The target is a DUF2442 domain-containing protein from Rubrivirga.

Target sequence: MALRTIVSARPAHEGVLHVRFASGEERLFDTRPFQRSDFFQRLADPGYFAQVRVEAGTVTWPEGHDFDPGTVFARGEEVGASAGRAR

Starting nanobody (both chains are numbered sequentially): QVKLQQSGGGLVQPGGSLRLSCAASESSYRIVHGGWYRQAPGNQRELVATISSSRKTKYADSVKGRFTISRDNAKNTVYLQMNNLEPGDTAVYYCNLDLMSRAGEPGEYWGQGTQVTVSS

Here is the predicted structure of the unmutated complex.
């Protein structure tokens, strides 16, 4: 629970978030595979995507789009691994 | 293959109630986001209600206070409770789920549609 709580999130590049968890772990979370859906297609707009914030341990956008920390952790790629993302 | 199965529609008098259900067929999938849309003949599909992964809900103005969206993650099911139905609610209702597989792959799925008819 607490260790997988998201404490910060920011755009890393188009459609991808750099996310830090309360555990100290950092992951790159690619939202682009979700963006094909009717609901999540809004995230394809870079100006809207940039409005991401953390709310109650989730990543959230102003129009109600969000991802729970479990989804972000499970799909995210680890950051800061040695040469080429080893971990 | 995962499929969405809708149930709960039908014919009802004005002022009546119906509960729509939309279940994902595979228990290994999880719901990331759920929503209900409706389409009356000759009209564009319109959003009725959505429920996010953190259970935030949004409703079309025309249904606020009468309709309630909910989700049961253990049953992989999203519901739409429709109270005080009006003739203007007559439409085919479609559920729309964003699911994630056990392997982490997202996908968007649509239910087959459920007719709701509000008529005396």
């Amino acid at each position: 629970m607490a260790l997988r709580t998201i404490v910060s999130a920011r755009p890393a590049h188009e459609g991808v978030l750099h996310v830090r968890f309360a555990s100290g772990e950092e992951r790159l979370f690619d939202t682009r595979p979700f963006q094909r859906s009717d609901f999540f297609q809004r995230l394809a707009d870079p100006g809207y995507f940039a409005q991401v914030r953390v709310e109650a341990g989730t990543v959230t956008w102003p129009e109600g789009h969000d991802f729970d920390p479990g989804t972000v952790f499970a799909r995210g790629e680890e950051v800061g691994a040695s040469a080429g993302r080893a971990r | 293959q995962v499929k969405l199965q809708q149930s709960g529609g039908g014919l009802v008098q004005p002022g009546g109630s119906l509960r729509l259900s939309c279940a994902a067929s595979e228990s290994s999938y999880r719901i990331v986001h759920g929503g209900w849309y409706r389409q009356a003949p000759g009209n564009q599909r319109e959003l009725v209600a959505t429920i996010s992964s953190s259970r935030k809900t949004k409703y079309a103005d025309s249904v606020k206070g009468r309709f309630t969206i909910s989700r049961d993650n253990a049953k992989n099911t999203v519901y739409l409770q429709m109270n005080n139905l009006e003739p203007g609610d007559t439409a085919v209702y479609y559920c729309n789920l964003d699911l994630m597989s056990r392997a982490g792959e997202p996908g968007e799925y649509w239910g087959q549609g459920t007719q709701v008819t509000v008529s005396s």

Every structure and every effect on binding here is a computer prediction, not a measurement.

Q: Binder K56, in CDR2, forms a salt bridge with target E55. Assume K56R is introduced. Is binding predicted to drop?

A: No, it is predicted to stay about level. Arginine keeps the bridge and also touches target T60, so either positive side chain seems to serve. The starting design remains the running best.

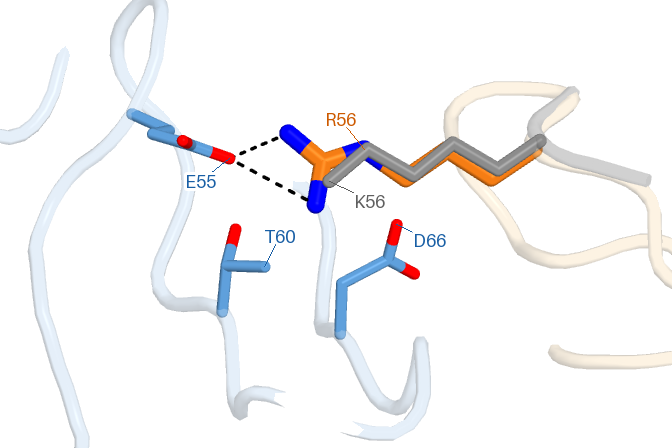
K56R near target E55, T60 and D66, with the old side chain gray, the new one orange and the target's residues blue. The close-ups each come from a single predicted structure, whose polar contacts are dashed; the description keeps to bonds found in a majority of the models.

Q: In the binder's CDR3, N96 grazes target D38, while E108 touches target S37 and D38 and hydrogen-bonds to the D38 backbone. How does N96L+E108Q affect the predicted favourability of binding?

A: It is essentially unaffected, and neither edit is kept. L96 makes no lasting contact, Q108 touches only S37, and binder Y37 and R30 lose hydrogen bonds to target D38 and T71. Removing a negative charge near D38 may offset those losses.

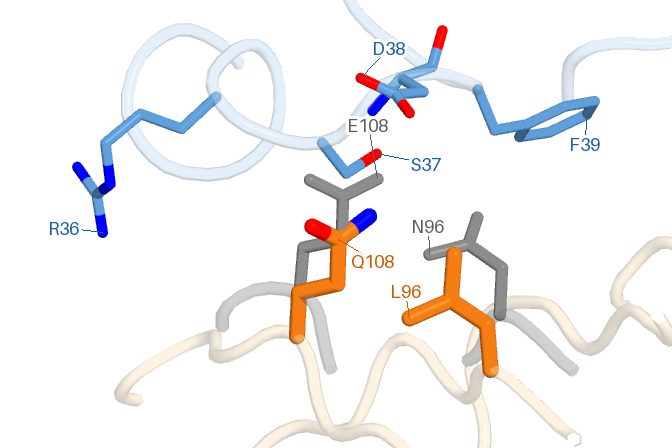
N96L+E108Q beside target S37 and D38.

Q: Binder G104, in CDR3, makes a backbone hydrogen bond to target R75. Is predicted binding stronger or weaker with G104K?

A: Stronger, and this becomes the running best. The backbone bond persists and binder R30 loses its bond to target T71, so the contacts don't explain the gain. Replacing flexible glycine may steady the loop.

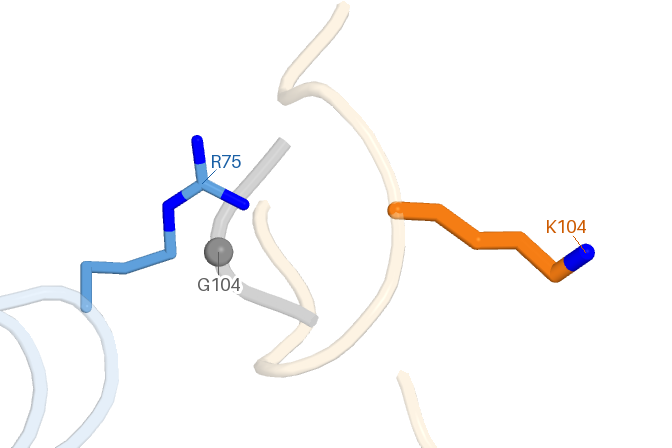
G104K beside target R75, with the old binder laid onto the new pose.

Q: Binder S53, in CDR2, hydrogen-bonds to target D66 through both backbone and side chain, and to the backbone of target D68. Does S53N weaken predicted binding?

A: Yes, it does, so serine stays. Asparagine touches D68, but of those bonds it keeps only the one from its own backbone. In this setting it seems unable to replace serine's side-chain bonding.

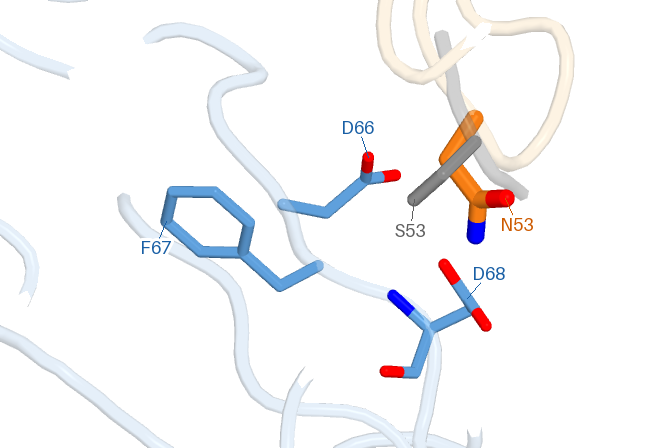
S53N near target D66, F67 and D68.

Q: Binder M100, in CDR3, rests against target F34, T71 and R75. What is the predicted effect of M100Y on binding?

A: Neutral. Tyrosine keeps those neighbours and adds target A74, suggesting room for a ring but little reward for it. The edit is not kept.

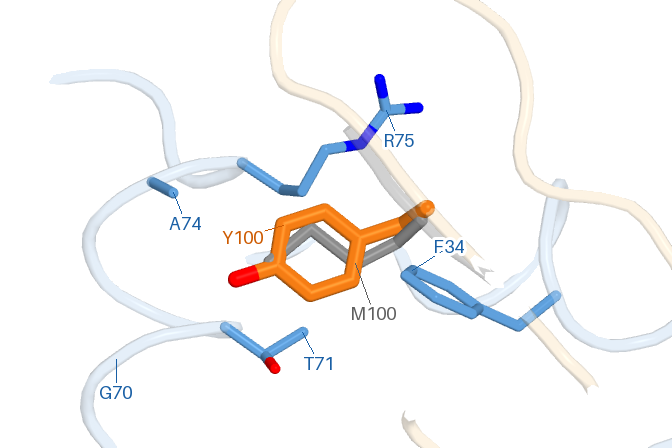
M100Y among target F34, T71, A74 and R75.

Q: Binder H33, in CDR1, lies against target F39 and F40, and binder K56 pairs with target E55. Does H33A+K56R favour or disfavour binding in the model?

A: It favours predicted binding, and both edits join the running best. Alanine still touches both rings, while R56 bridges target E55 and D66 and contacts T60 and G64. A small nonpolar residue may let the binder settle closer. K56R alone was neutral earlier, but H33A is untested alone, so the gain belongs to the pair.

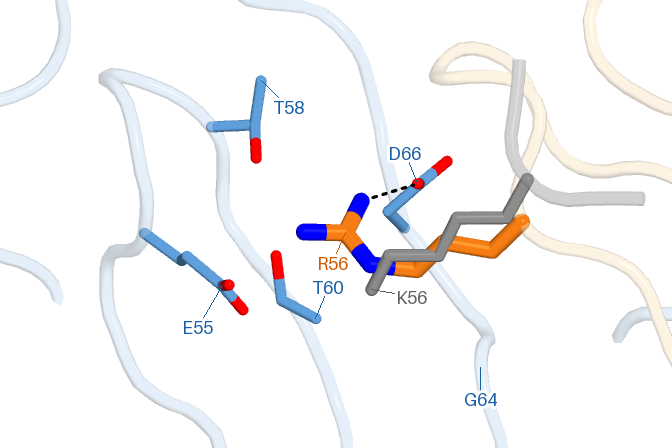
K56R, made together with H33A, near target E55, T60, G64 and D66.

Q: Binder S53 bonds to target D66 and D68. In CDR3, binder D98 hydrogen-bonds to target S37 and touches F40, while binder E108 bonds to the backbone of target D38, close to its like charge. Assume S53Y+D98M+E108S is introduced. Is binding predicted to drop?

A: Yes, sharply, and the edits are discarded. Y53 spreads across target D66 to P69, M98 touches target F34, S37 and F40, and S108 only brushes S37. Hydrogen bonds vanish at all three positions, as does binder K104's bond to target R75. Added bulk probably cannot replace them, though no single edit can be blamed.

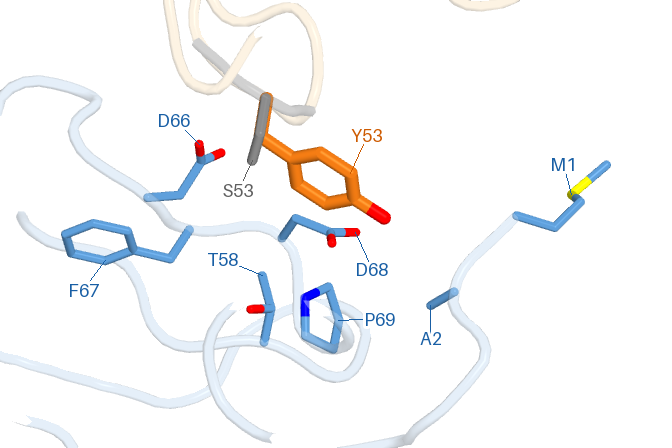
S53Y, one of the round's edits, beside target D66, F67, D68 and P69.

Q: Binder P106, in CDR3, sits against target P33, F34 and R75. How does P106V affect the predicted favourability of binding?

A: It hardly moves, so proline stays. Valine has the same neighbours, although binder E105 loses a salt bridge to R75. Either compact nonpolar residue appears to fit.

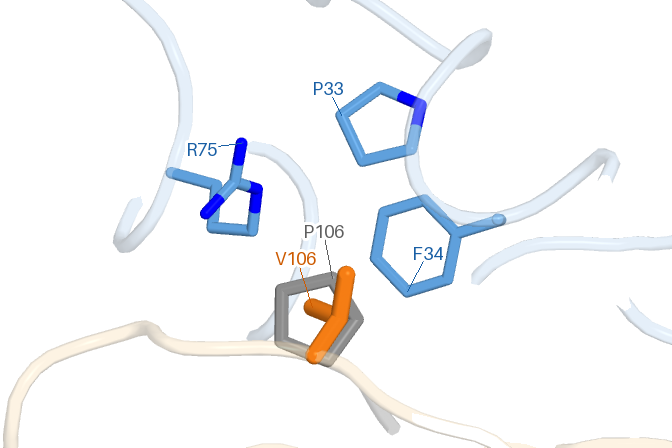
P106V against target P33, F34 and R75.

Q: Binder S53 bonds to target D66 and D68, binder K104 touches target A74 and bonds to R75, and binder E108 lies by target S37 and D38. Is predicted binding stronger or weaker with S53T+K104N+E108R?

A: Much weaker, and nothing is kept. N104 preserves the lysine's contacts, and R108 even gains a salt bridge to D38 and a bond to the target's R36 backbone. However, T53 loses serine's side-chain bonds, and binder V32 leaves target F67. Those losses may outweigh the new charge pair, but the edits aren't separated.

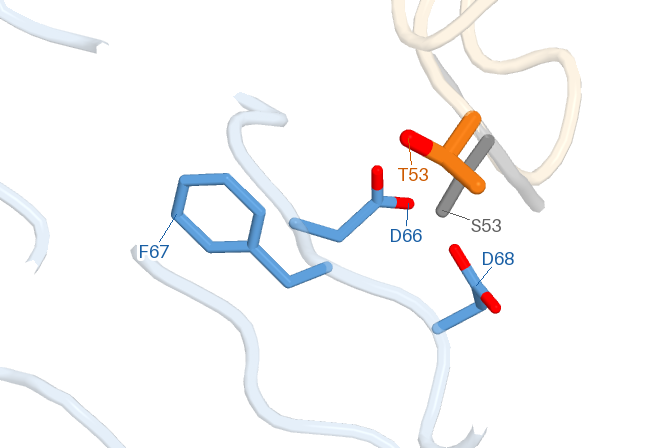
S53T, one of the round's edits, near target D66, F67 and D68.

Q: Binder D98 hydrogen-bonds to target S37 and touches F40. Does D98L weaken predicted binding?

A: Yes, and aspartate stays. Leucine touches target S37, F39 and F40 but cannot make the bond, and binder A33 and T50 lose contact with F40 and F39 respectively. Despite the aromatic surroundings, this spot seems to need a short polar group.

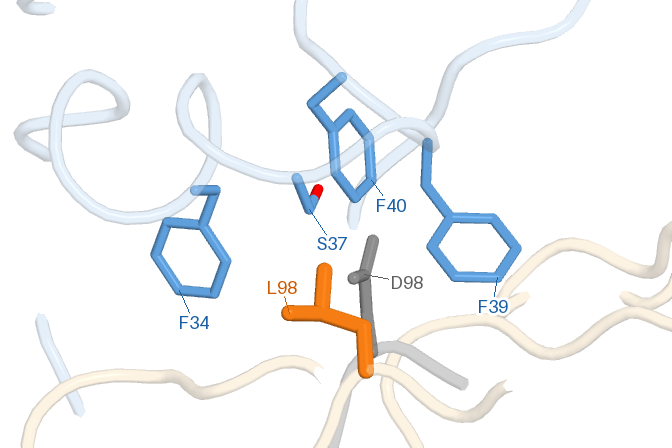
D98L among target F34, S37, F39 and F40.

Q: Again starting from binder D98, with its bond to target S37, what is the predicted effect of D98F on binding?

A: Negative, and heavily so, which rules the edit out. The ring meets target F34, S37, F39 and F40. It likely pays for the same missing bond as leucine, with crowding on top.

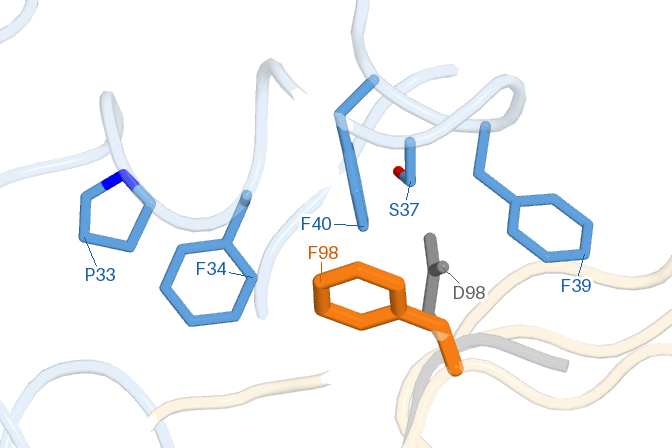
D98F among target F34, S37, F39 and F40.

Q: Binder R30, in CDR1, hydrogen-bonds to target T71, and binder E108 touches target S37 and bonds to the D38 backbone. Does R30K+E108D favour or disfavour binding in the model?

A: Neither, so the running best stands. K30 only skims target D68 and G70, and the shorter D108 retains just S37. Both hydrogen bonds go with little predicted cost, suggesting they are peripheral.

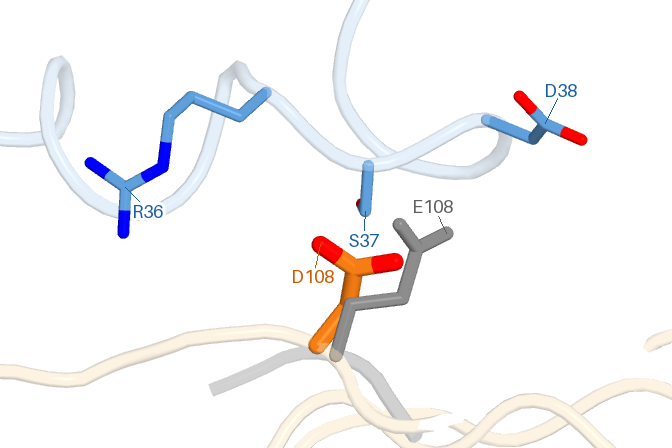
E108D, made together with R30K, near target R36, S37 and D38.

Q: Binder S53 bonds to target D66 and D68, binder R55 in CDR2 has no lasting target contact, and binder P106 touches target P33, F34 and R75. Assume S53N+R55G+P106V is introduced. Is binding predicted to drop?

A: No, it is predicted to rise, and all three edits enter the running best. N53 keeps the backbone bond to D66, touches target F67, and hydrogen-bonds to target T71 and to D68's backbone and side chain. V106 keeps proline's neighbours, and G55 stays off the target.

Alone, S53N hurt and P106V was neutral. Glycine may let CDR2 bend to position the asparagine, but R55G is never isolated, and H33A+K56R has also arrived since S53N was first tried.

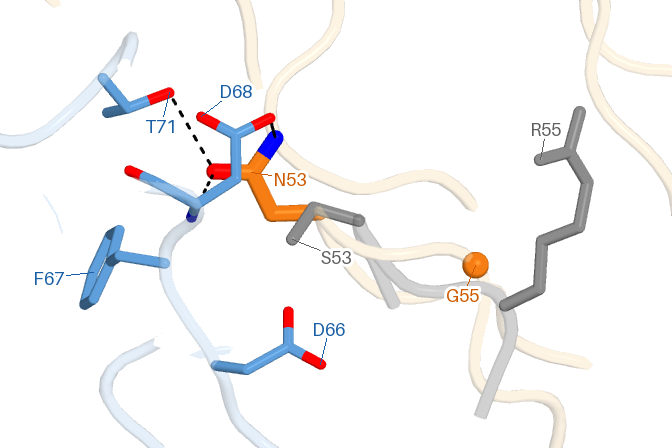
S53N+R55G, made together with P106V, near target D66, F67, D68 and T71.

Q: Binder S52, in CDR2, touches target F39 and hydrogen-bonds to D66, while binder V106 rests on target P33, F34 and R75. How does S52I+V106L affect the predicted favourability of binding?

A: It falls steeply, and both edits are dropped. The complex can no longer be modelled reliably, so there are no new contacts to read. Isoleucine lacks serine's hydroxyl for D66, and leucine may be too long for its site; either could be responsible.

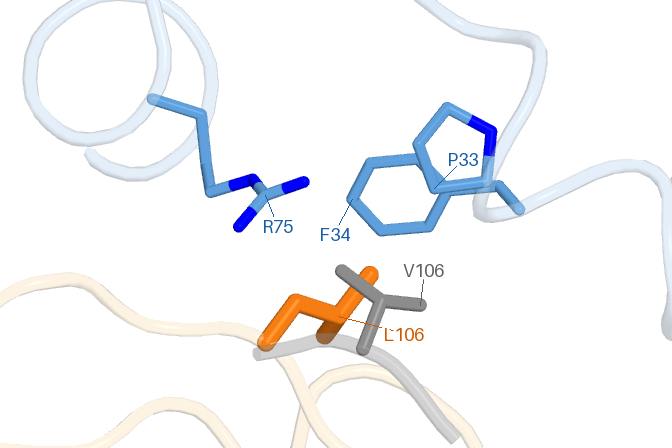
V106L, made together with S52I, near target P33, F34 and R75.

Q: Binder N53 touches target F67 and hydrogen-bonds to D66, D68 and T71. Is predicted binding stronger or weaker with N53Q?

A: Neither; it is about equal, and asparagine stays. Glutamine gives up F67 and the bond to D68's side chain but still bonds to D66, T71 and the D68 backbone. This version of the loop seems to accept either amide.

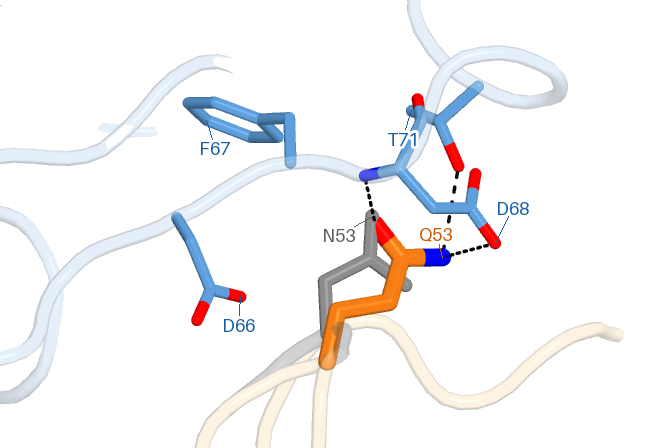
N53Q near target D66, F67, D68 and T71.

Q: Binder D98 bonds to target S37 and touches F40, and binder K104 touches target A74 and bonds to R75. Does D98E+K104Q weaken predicted binding?

A: Yes, greatly, so neither is kept. Q104 retains the lysine's contacts, while E98 touches target F34 and F40 but loses S37. The glutamine may contribute, yet the other edits at 98 suggest that aspartate's exact reach matters, and charge alone is not enough.

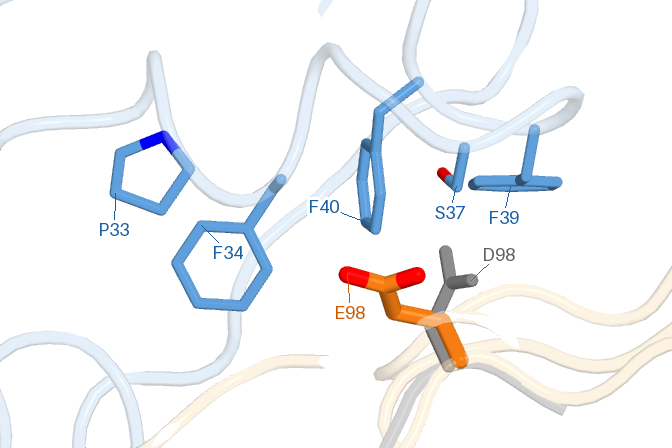
D98E, made together with K104Q, near target F34, S37, F39 and F40.

Q: Binder T50, in CDR2, touches target F39, and binder D98 contacts target S37 and F40. What is the predicted effect of T50I+D98H on binding?

A: Negative, by a wide margin, and the running best is unchanged. The model finds no trustworthy way to dock this variant. Enlarging both residues may crowd the F39 and F40 patch, but their separate effects are unknown.

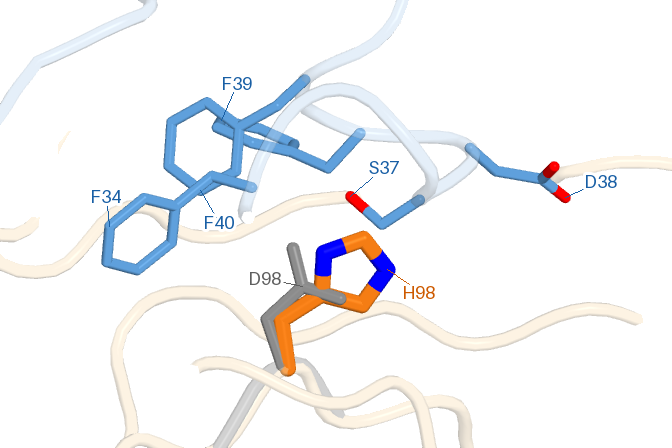
D98H, made together with T50I, near target S37, F39 and F40, with the variant laid onto the earlier design's pose.

The overall best design carries H33A+S53N+R55G+K56R+G104K+P106V. It has a confidently modelled interface and is predicted to bind far better than the start.

Final sequence: QVKLQQSGGGLVQPGGSLRLSCAASESSYRIVAGGWYRQAPGNQRELVATISNSGRTKYADSVKGRFTISRDNAKNTVYLQMNNLEPGDTAVYYCNLDLMSRAKEVGEYWGQGTQVTVSS

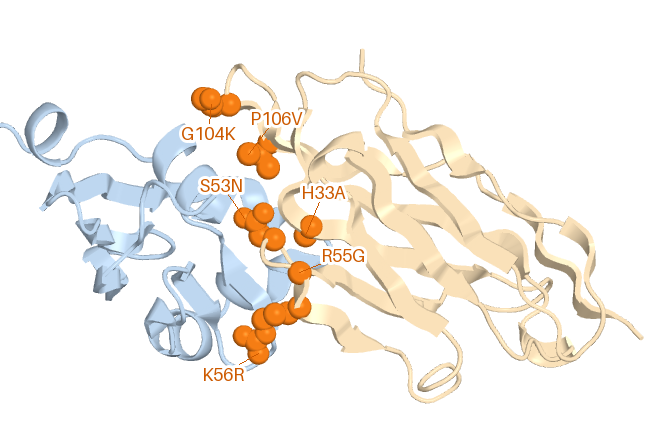
The whole final complex, with the target pale blue, the binder pale orange and the side chains that differ from the start as orange spheres.

Against this target, the predictions favour compact residues around its aromatic patch of F34, F39 and F40: binder V32, A33 and T50, with valine or proline at 106. The clearest preference is for aspartate at binder 98, bonding to target S37. Every variant that replaces it fares worse.

Along the target's acidic D66 to D68 stretch, they favour hydrogen-bonding side chains in CDR2: serines at 52 and 54, and an amide at 53 in the design that also has G55. A positive residue at binder 56 meets target E55. Near target A74 and R75, lysine is preferred to glycine at binder 104, and 100 accepts methionine or tyrosine. Binder 30 and 108 look more forgiving.

Above all, the predictions argue against trading a well-placed polar side chain for bulk, which can touch more of the target and still weaken modelled binding.